A binder for this DinB-like domain-containing protein from Bacillaceae faces a mixed chemical problem. The site sets aromatic and aliphatic side chains beside histidines and charged groups, so covering its greasy surface also risks burying polar atoms that need partners. All structures and binding outcomes here are computed, and only experiments could confirm them.

Target sequence: MPITKEELLKHNRHVSLWVHSLNELSEEKWRKPIAENKWTVAEIISHLSAWDLYIIEHRLAIENEDFPISPIVEKFNTTAAEYARNHSKETILNEFAVNRQKLIECIENIDVQKLQTPFYRNLTILQYLGGFIEHDLHHQKQILDVI

Starting 90-residue minibinder: MKKAKEVVEEAVEELIEKILKGEEALYSAEDENGNTLDILIMPDNNSYSSEADYFVYIILNGERISKVLESREEAIKYLRKFGEKAKKYL

Each variant alters the best design so far, and its substitutions carry forward only if predicted binding improves. Substituted residues are always the binder's, and the residues they contact are the target's.

## Variant 1

Q: Loop residue Glu24 forms a salt bridge with target Arg59 and hydrogen bonds with Ser70 and Tyr128. Strand residue Pro43 contacts Val73 and Asn77. Do lysine in place of Glu24 and tryptophan in place of Pro43 damage binding?

A: They do; predicted binding suffers. Lys24 only rests against Ser70, while Trp43 gains no partners. Positive charge near Arg59 or tryptophan's bulk may be responsible.

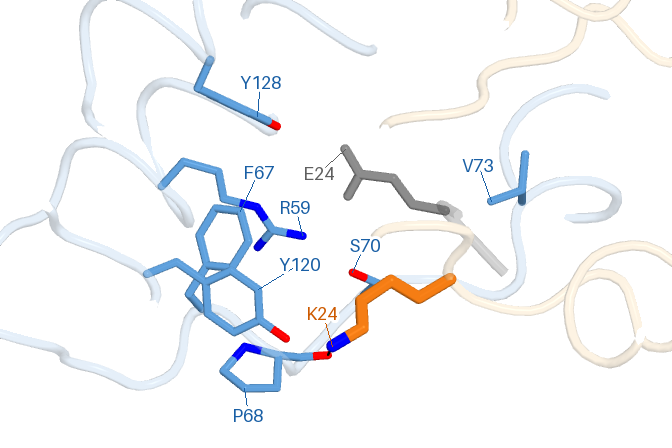
Lysine (orange) in place of Glu24 (gray), with target Arg59, Ser70 and Tyr128 (blue). Throughout, dashed lines are the polar contacts of just the one model drawn; the text follows the consensus of the predictions, so the two can differ.

## Variant 2

Q: Loop residue Asn45 hydrogen-bonds to target Trp39 and Glu74, Ser49 touches Asn37, and Val68 touches His138. With serine in place of Asn45, aspartate in place of Ser49 and threonine in place of Val68, would binding strengthen?

A: No, it is predicted to weaken instead. Thr68 adds a hydrogen bond to His138, but Ser45 loses asparagine's bonds and Asp49 only grazes Asn37. The loop's losses may outweigh the gain.

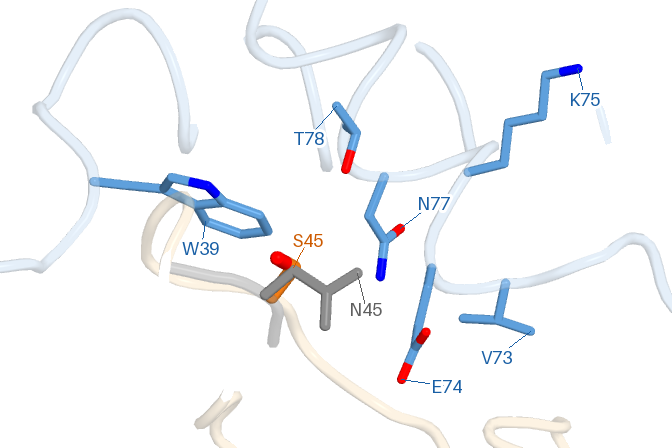
Serine in place of Asn45, with target Trp39 and Glu74.

## Variant 3

Q: Asn45 bonds to the backbone of target Glu74, and Asn46 to those of Asn37 and Lys38. Would a variant with isoleucine in place of Asn45 and glutamine in place of Asn46 beat the best design so far?

A: Probably not; it is predicted to fall short. Both positions still touch the target but lose those bonds, which plausibly need short polar side chains.

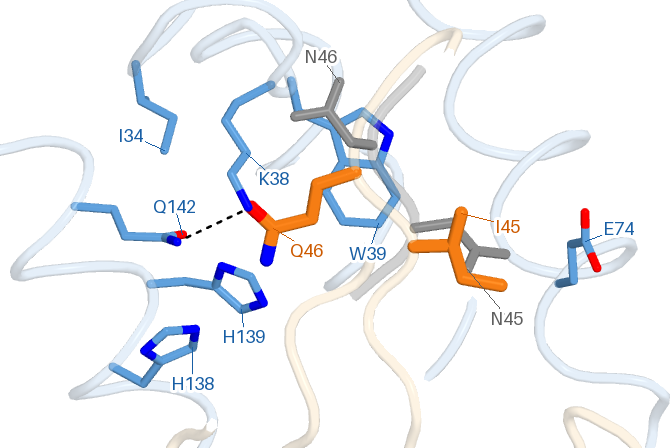
Isoleucine in place of Asn45 and glutamine in place of Asn46, with target Lys38, Trp39 and Glu74.

## Variant 4

Q: Glu24 pairs with target Arg59, Pro43 touches Val73, and strand residue Tyr57 covers Gly130, Gly131 and Glu134. Are asparagine in place of Glu24, isoleucine in place of Pro43 and glutamine in place of Tyr57 tolerated?

A: Yes, and predicted affinity even improves, so all three stay. Asn24 trades the salt bridge for contact with Val73, Ile43 keeps a backbone bond to Asn77, and Gln57 bonds to Gly131's backbone. That new bond or isoleucine's preference for strands may help, though neither is isolated.

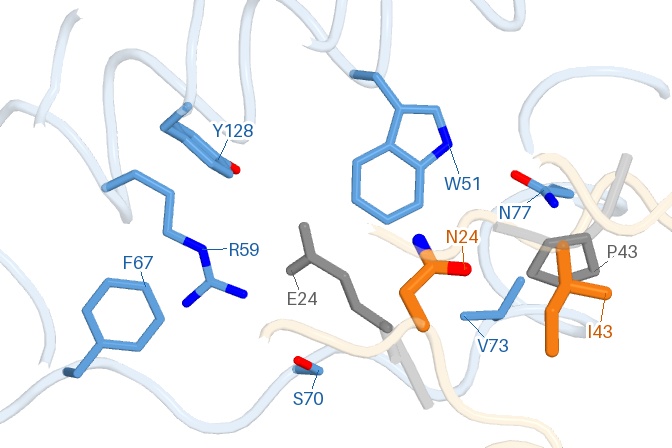
Asparagine in place of Glu24 and isoleucine in place of Pro43, with target Arg59, Val73 and Asn77.

## Variant 5

Q: Strand residue Phe55 lies against target Glu134, His135 and His138, while loop residue Gly62 grazes Met1. Would lysine in place of Phe55 and leucine in place of Gly62 hurt binding?

A: Yes, they are predicted to hurt badly. No reliable complex emerges, so lost aromatic packing or a strained loop remains conjecture.

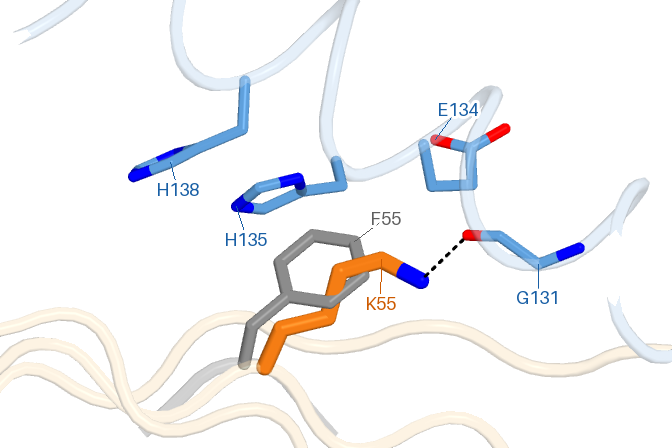
Lysine in place of Phe55, with target Glu134, His135 and His138.

## Variant 6

Q: Asn24 touches target Val73, Glu30's backbone bonds to Asn122, and Gln57 bonds to Gly131. Do aspartate in place of Asn24, glutamine in place of Glu30 and arginine in place of Gln57 damage binding?

A: They do; modelled binding suffers. Asp24 and Arg57 form salt bridges with Arg59 and Glu134 respectively, but the bonds to Asn122 and Gly131 disappear. The new charge pairs may not repay the cost of shedding water.

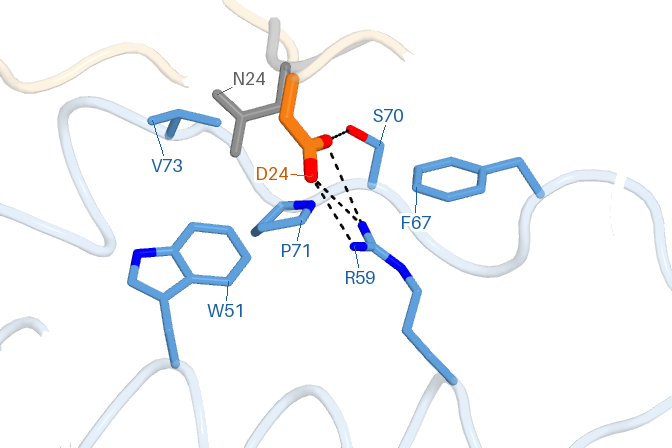
Aspartate in place of Asn24, with target Trp51, Arg59 and Ser70.

## Variant 7

Q: On the strands, Asp38 contacts target Leu123 and Gln127, Ile43 bonds to Asn77, and Glu63 has no steady partner. With proline in place of Asp38, valine in place of Ile43 and aspartate in place of Glu63, would binding strengthen?

A: No, it is predicted to weaken sharply, and the binder cannot be placed with confidence. Proline, lacking a backbone NH, may disrupt its strand.

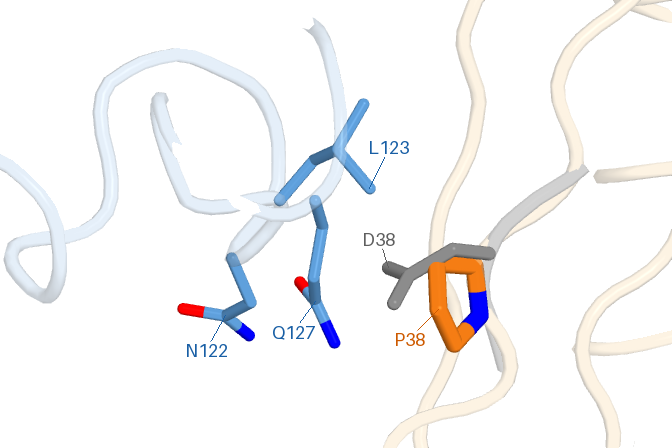
Proline in place of Asp38, with target Leu123 and Gln127.

## Variant 8

Q: On the fourth strand, Arg64 rests against target Glu134, which Ser66 just brushes. Would a variant with lysine in place of Arg64 and aspartate in place of Ser66 beat the best design so far?

A: Probably not; its computed binding falls short. Lys64 scarcely reaches Glu134, and Asp66 sets a negative charge beside it, suggesting repulsion.

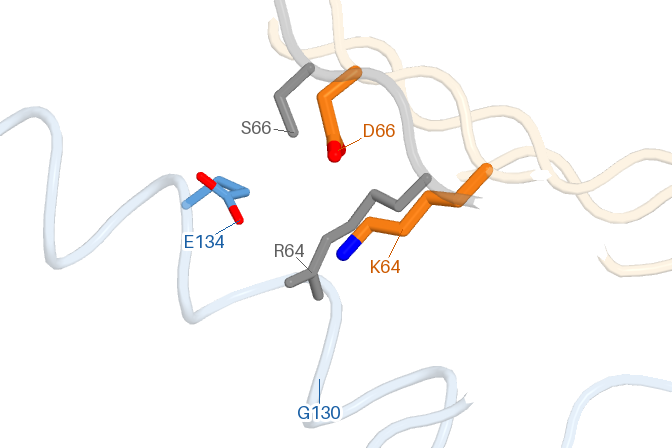
Lysine in place of Arg64 and aspartate in place of Ser66, with target Gly130 and Glu134.

## Variant 9

Q: Glu30 bonds to target Asn122, Asn45 now bonds to Asn77, and Phe55 covers His135 and His138. Are leucine in place of Glu30, arginine in place of Asn45 and proline in place of Phe55 tolerated?

A: No, much predicted affinity is lost, and no dependable arrangement remains to inspect. Both variants replacing Phe55 fare this way, hinting that its ring matters, though neither changes it alone.

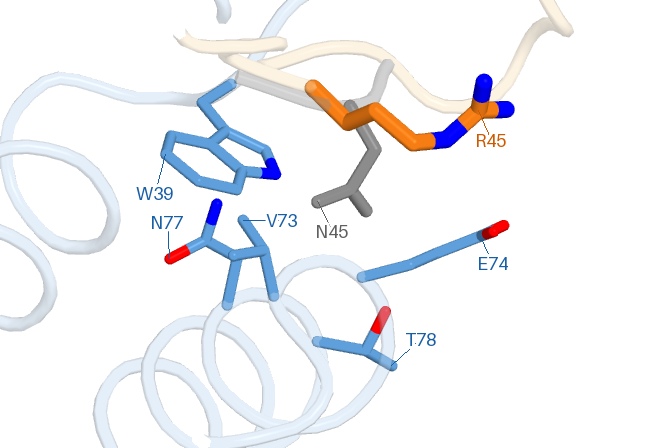
Arginine in place of Asn45, with target Glu74 and Asn77.

## Variant 10

Q: Strand residue Leu26 nestles against target Phe67, Tyr120 and Tyr128, Asn46 bonds to Lys38, and Ser66 brushes Glu134. Would isoleucine in place of Leu26, aspartate in place of Asn46 and valine in place of Ser66 hurt binding?

A: No, they are actually predicted to help, and all carry forward. Ile26 adds Leu123, and Val66 meets Glu134. Asp46 forms a salt bridge with Lys38 and hydrogen bonds with Gln142 and Trp39's backbone. Both packing and charge pairing may contribute.

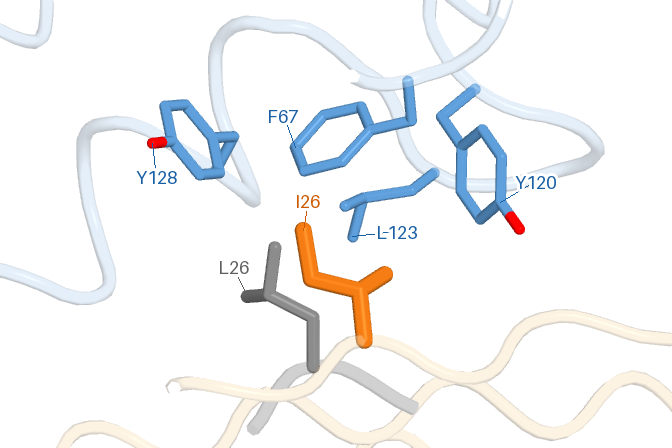
Isoleucine in place of Leu26, with target Phe67, Tyr120, Leu123 and Tyr128.

## Variant 11

Q: Strand residue Asp44 hydrogen-bonds to target His47, His135 and His139, and Gln57 now bonds to Gln127's backbone. Do glutamate in place of Asp44 and tryptophan in place of Gln57 damage binding?

A: They do; predicted binding suffers greatly. Glu44 retains the histidine bonds, while Trp57 lies on Gly131 without bonding to Gln127. That loss, or strain from accommodating larger side chains, could be the cause.

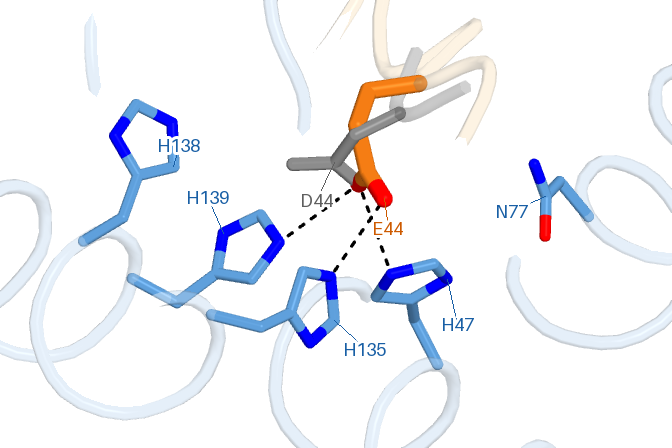
Glutamate in place of Asp44, with target His47, His135 and His139.

## Variant 12

Q: Helix residue Lys18 now has no steady partner, and loop residue Glu23 touches target Ser70. With aspartate in place of Lys18 and isoleucine in place of Glu23, would binding strengthen?

A: Yes, it is predicted to get stronger, and both are kept. Ile23 reaches Ile72 as well as Ser70, while Asp18 makes no lasting contact. Added hydrophobic packing is a plausible reason, although the charge change at position 18 could matter too.

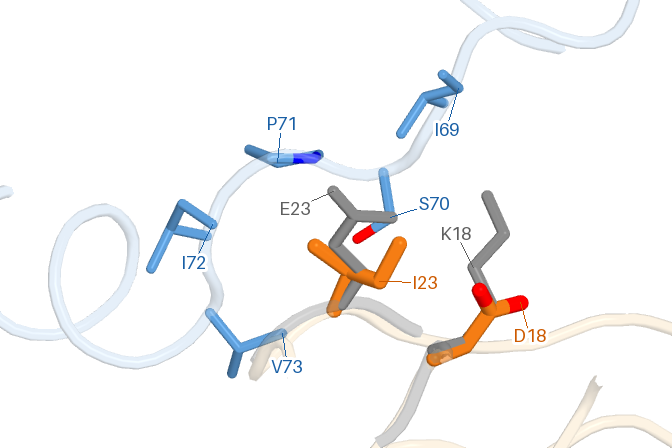
Aspartate in place of Lys18 and isoleucine in place of Glu23, with target Ser70 and Ile72.

## Variant 13

Q: Loop residue Gly22 bonds backbone to backbone with target Val73, and Val66 touches Glu134. Would a variant with phenylalanine in place of Gly22 and tyrosine in place of Val66 beat the best design so far?

A: Probably not; it is expected to fall short. Those contacts persist and Phe22 adds Glu74, though binder Gln57 loses a bond to Gly131. The contacts offer no clear explanation.

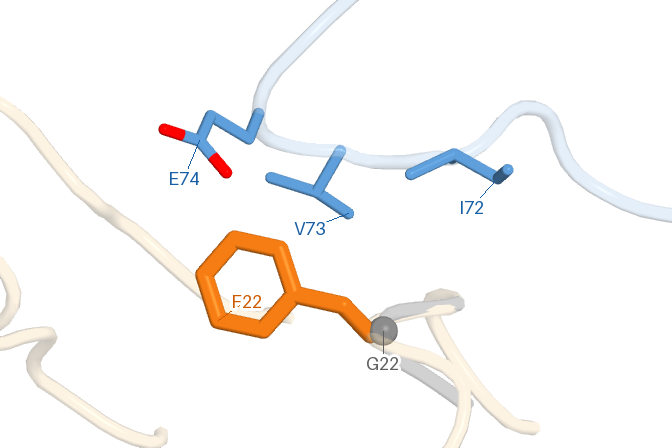
Phenylalanine in place of Gly22, with target Val73 and Glu74.

## Variant 14

Q: Gly22 bonds to target Val73, and loop residue Tyr48 to Arg85. Are valine in place of Gly22 and lysine in place of Tyr48 tolerated?

A: No, predicted affinity drops. Both hydrogen bonds vanish, and binder Ile23 leaves Ser70 and Ile72. Position 22 may need glycine's backbone freedom, and lysine is an unlikely partner for arginine.

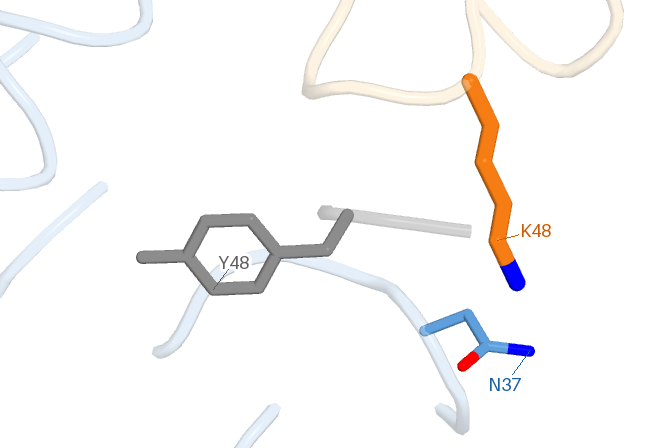
Lysine in place of Tyr48, with target Asn37 and the old binder overlaid on the new pose.

## Variant 15

Q: Asp38 touches target Asn122 and Leu123, and Gly62 grazes Pro2. Arg64 now touches Ile3, bonds to Gly130 and pairs with Glu134. Would leucine in place of Asp38, glutamate in place of Gly62 and threonine in place of Arg64 hurt binding?

A: Yes, they are predicted to hurt. Leu38 meets Leu123 and Gln127, and Glu62 bonds backbone to backbone with Met1, but Thr64 has no steady partner. Losing arginine's contacts probably outweighs the gains.

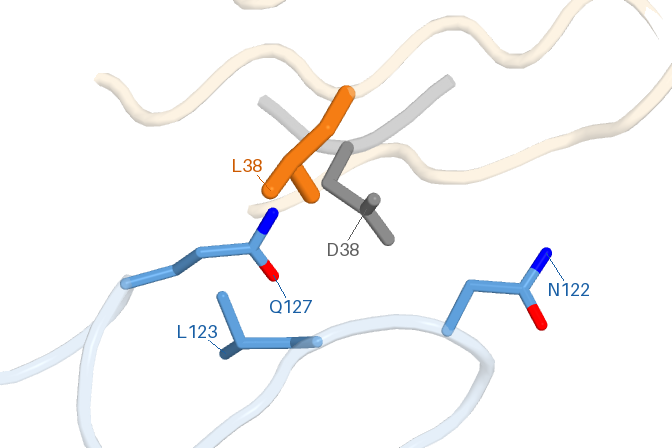
Leucine in place of Asp38, with target Asn122, Leu123 and Gln127.

## Variant 16

Q: Ile26 contacts target Phe67, Tyr120 and Leu123, strand residue Asp53 bonds to His138, and Arg64 pairs with Glu134. Do valine in place of Ile26, glutamate in place of Asp53 and leucine in place of Arg64 damage binding?

A: They do; computed binding suffers severely. Glu53 keeps its bond, but Val26 misses Leu123 and Leu64 loses hold of the target. Thinner packing may compound the missing salt bridge.

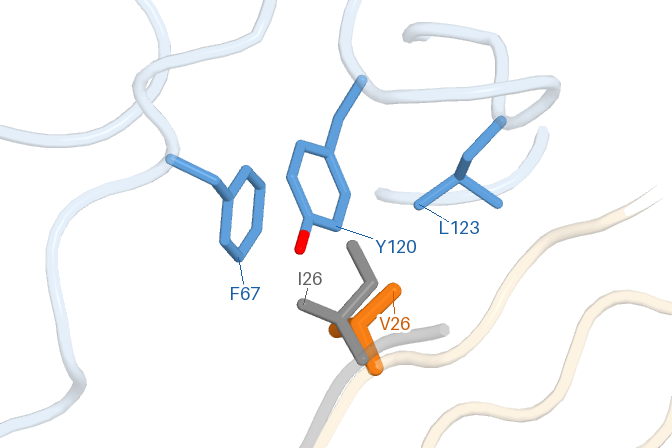
Valine in place of Ile26, with target Phe67, Tyr120 and Leu123.

## Variant 17

Q: On the strands, Ser28 bonds to the backbones of target Asn122 and Leu123, and Leu40 touches Tyr128 and Gly131. Asp46 engages Lys38 and Gln142. With glutamate in place of Ser28, histidine in place of Leu40 and glutamine in place of Asp46, would binding strengthen?

A: No, it is predicted to weaken greatly. Glu28 bonds to Asn122 but loses the backbone bonds, His40 sits against Tyr128 and Phe132, and Gln46 loses Lys38 and Gln142. The short polar residues probably fit better.

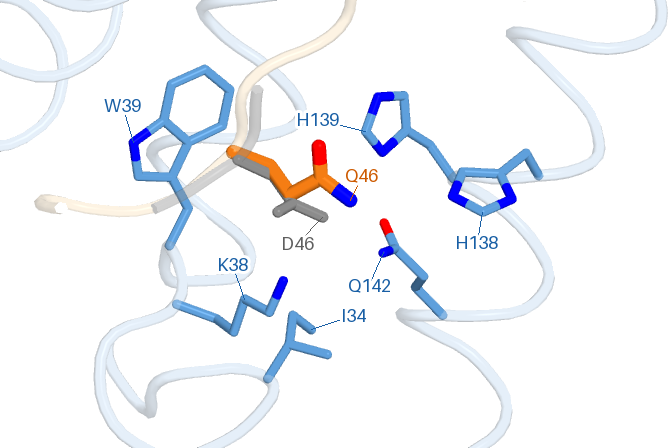
Glutamine in place of Asp46, with target Lys38, Trp39 and Gln142.

## What this target wants

The best design overall is variant 12, which includes the substitutions from variants 4 and 10. It is predicted to bind far better than the start, with a confidently modelled interface.

Final sequence: MKKAKEVVEEAVEELIEDILKGINAIYSAEDENGNTLDILIMIDNDSYSSEADYFVQIILNGERIVKVLESREEAIKYLRKFGEKAKKYL

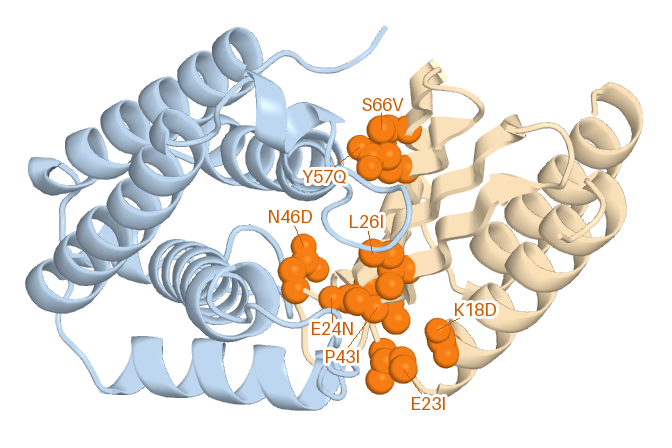
The final complex, with the target pale blue, the binder pale orange and substituted side chains as orange spheres.

The predictions favor short acidic residues at the target's polar patch: binder Asp44 for His47, His135 and His139, Asp46 for Lys38 and Gln142, and Asp53 for His138. They favor hydrophobic residues at binder Ile23, Ile26 and Leu40, facing target Ile72, Phe67 and Tyr128 respectively. Along the target helix bearing Glu134, they favor the binder's aromatic Phe55, neutral Gln57, positive Arg64 and compact Val66. Binder Gly22, Ser28 and Asn45 supply close-fitting hydrogen bonds.

The predictions disfavor proline at binder strand positions 38 and 55, bulk at 22 and 57, negative charge beside target Glu134, and trading backbone hydrogen bonds for salt bridges. Because every variant combines substitutions, each of these preferences remains an inference.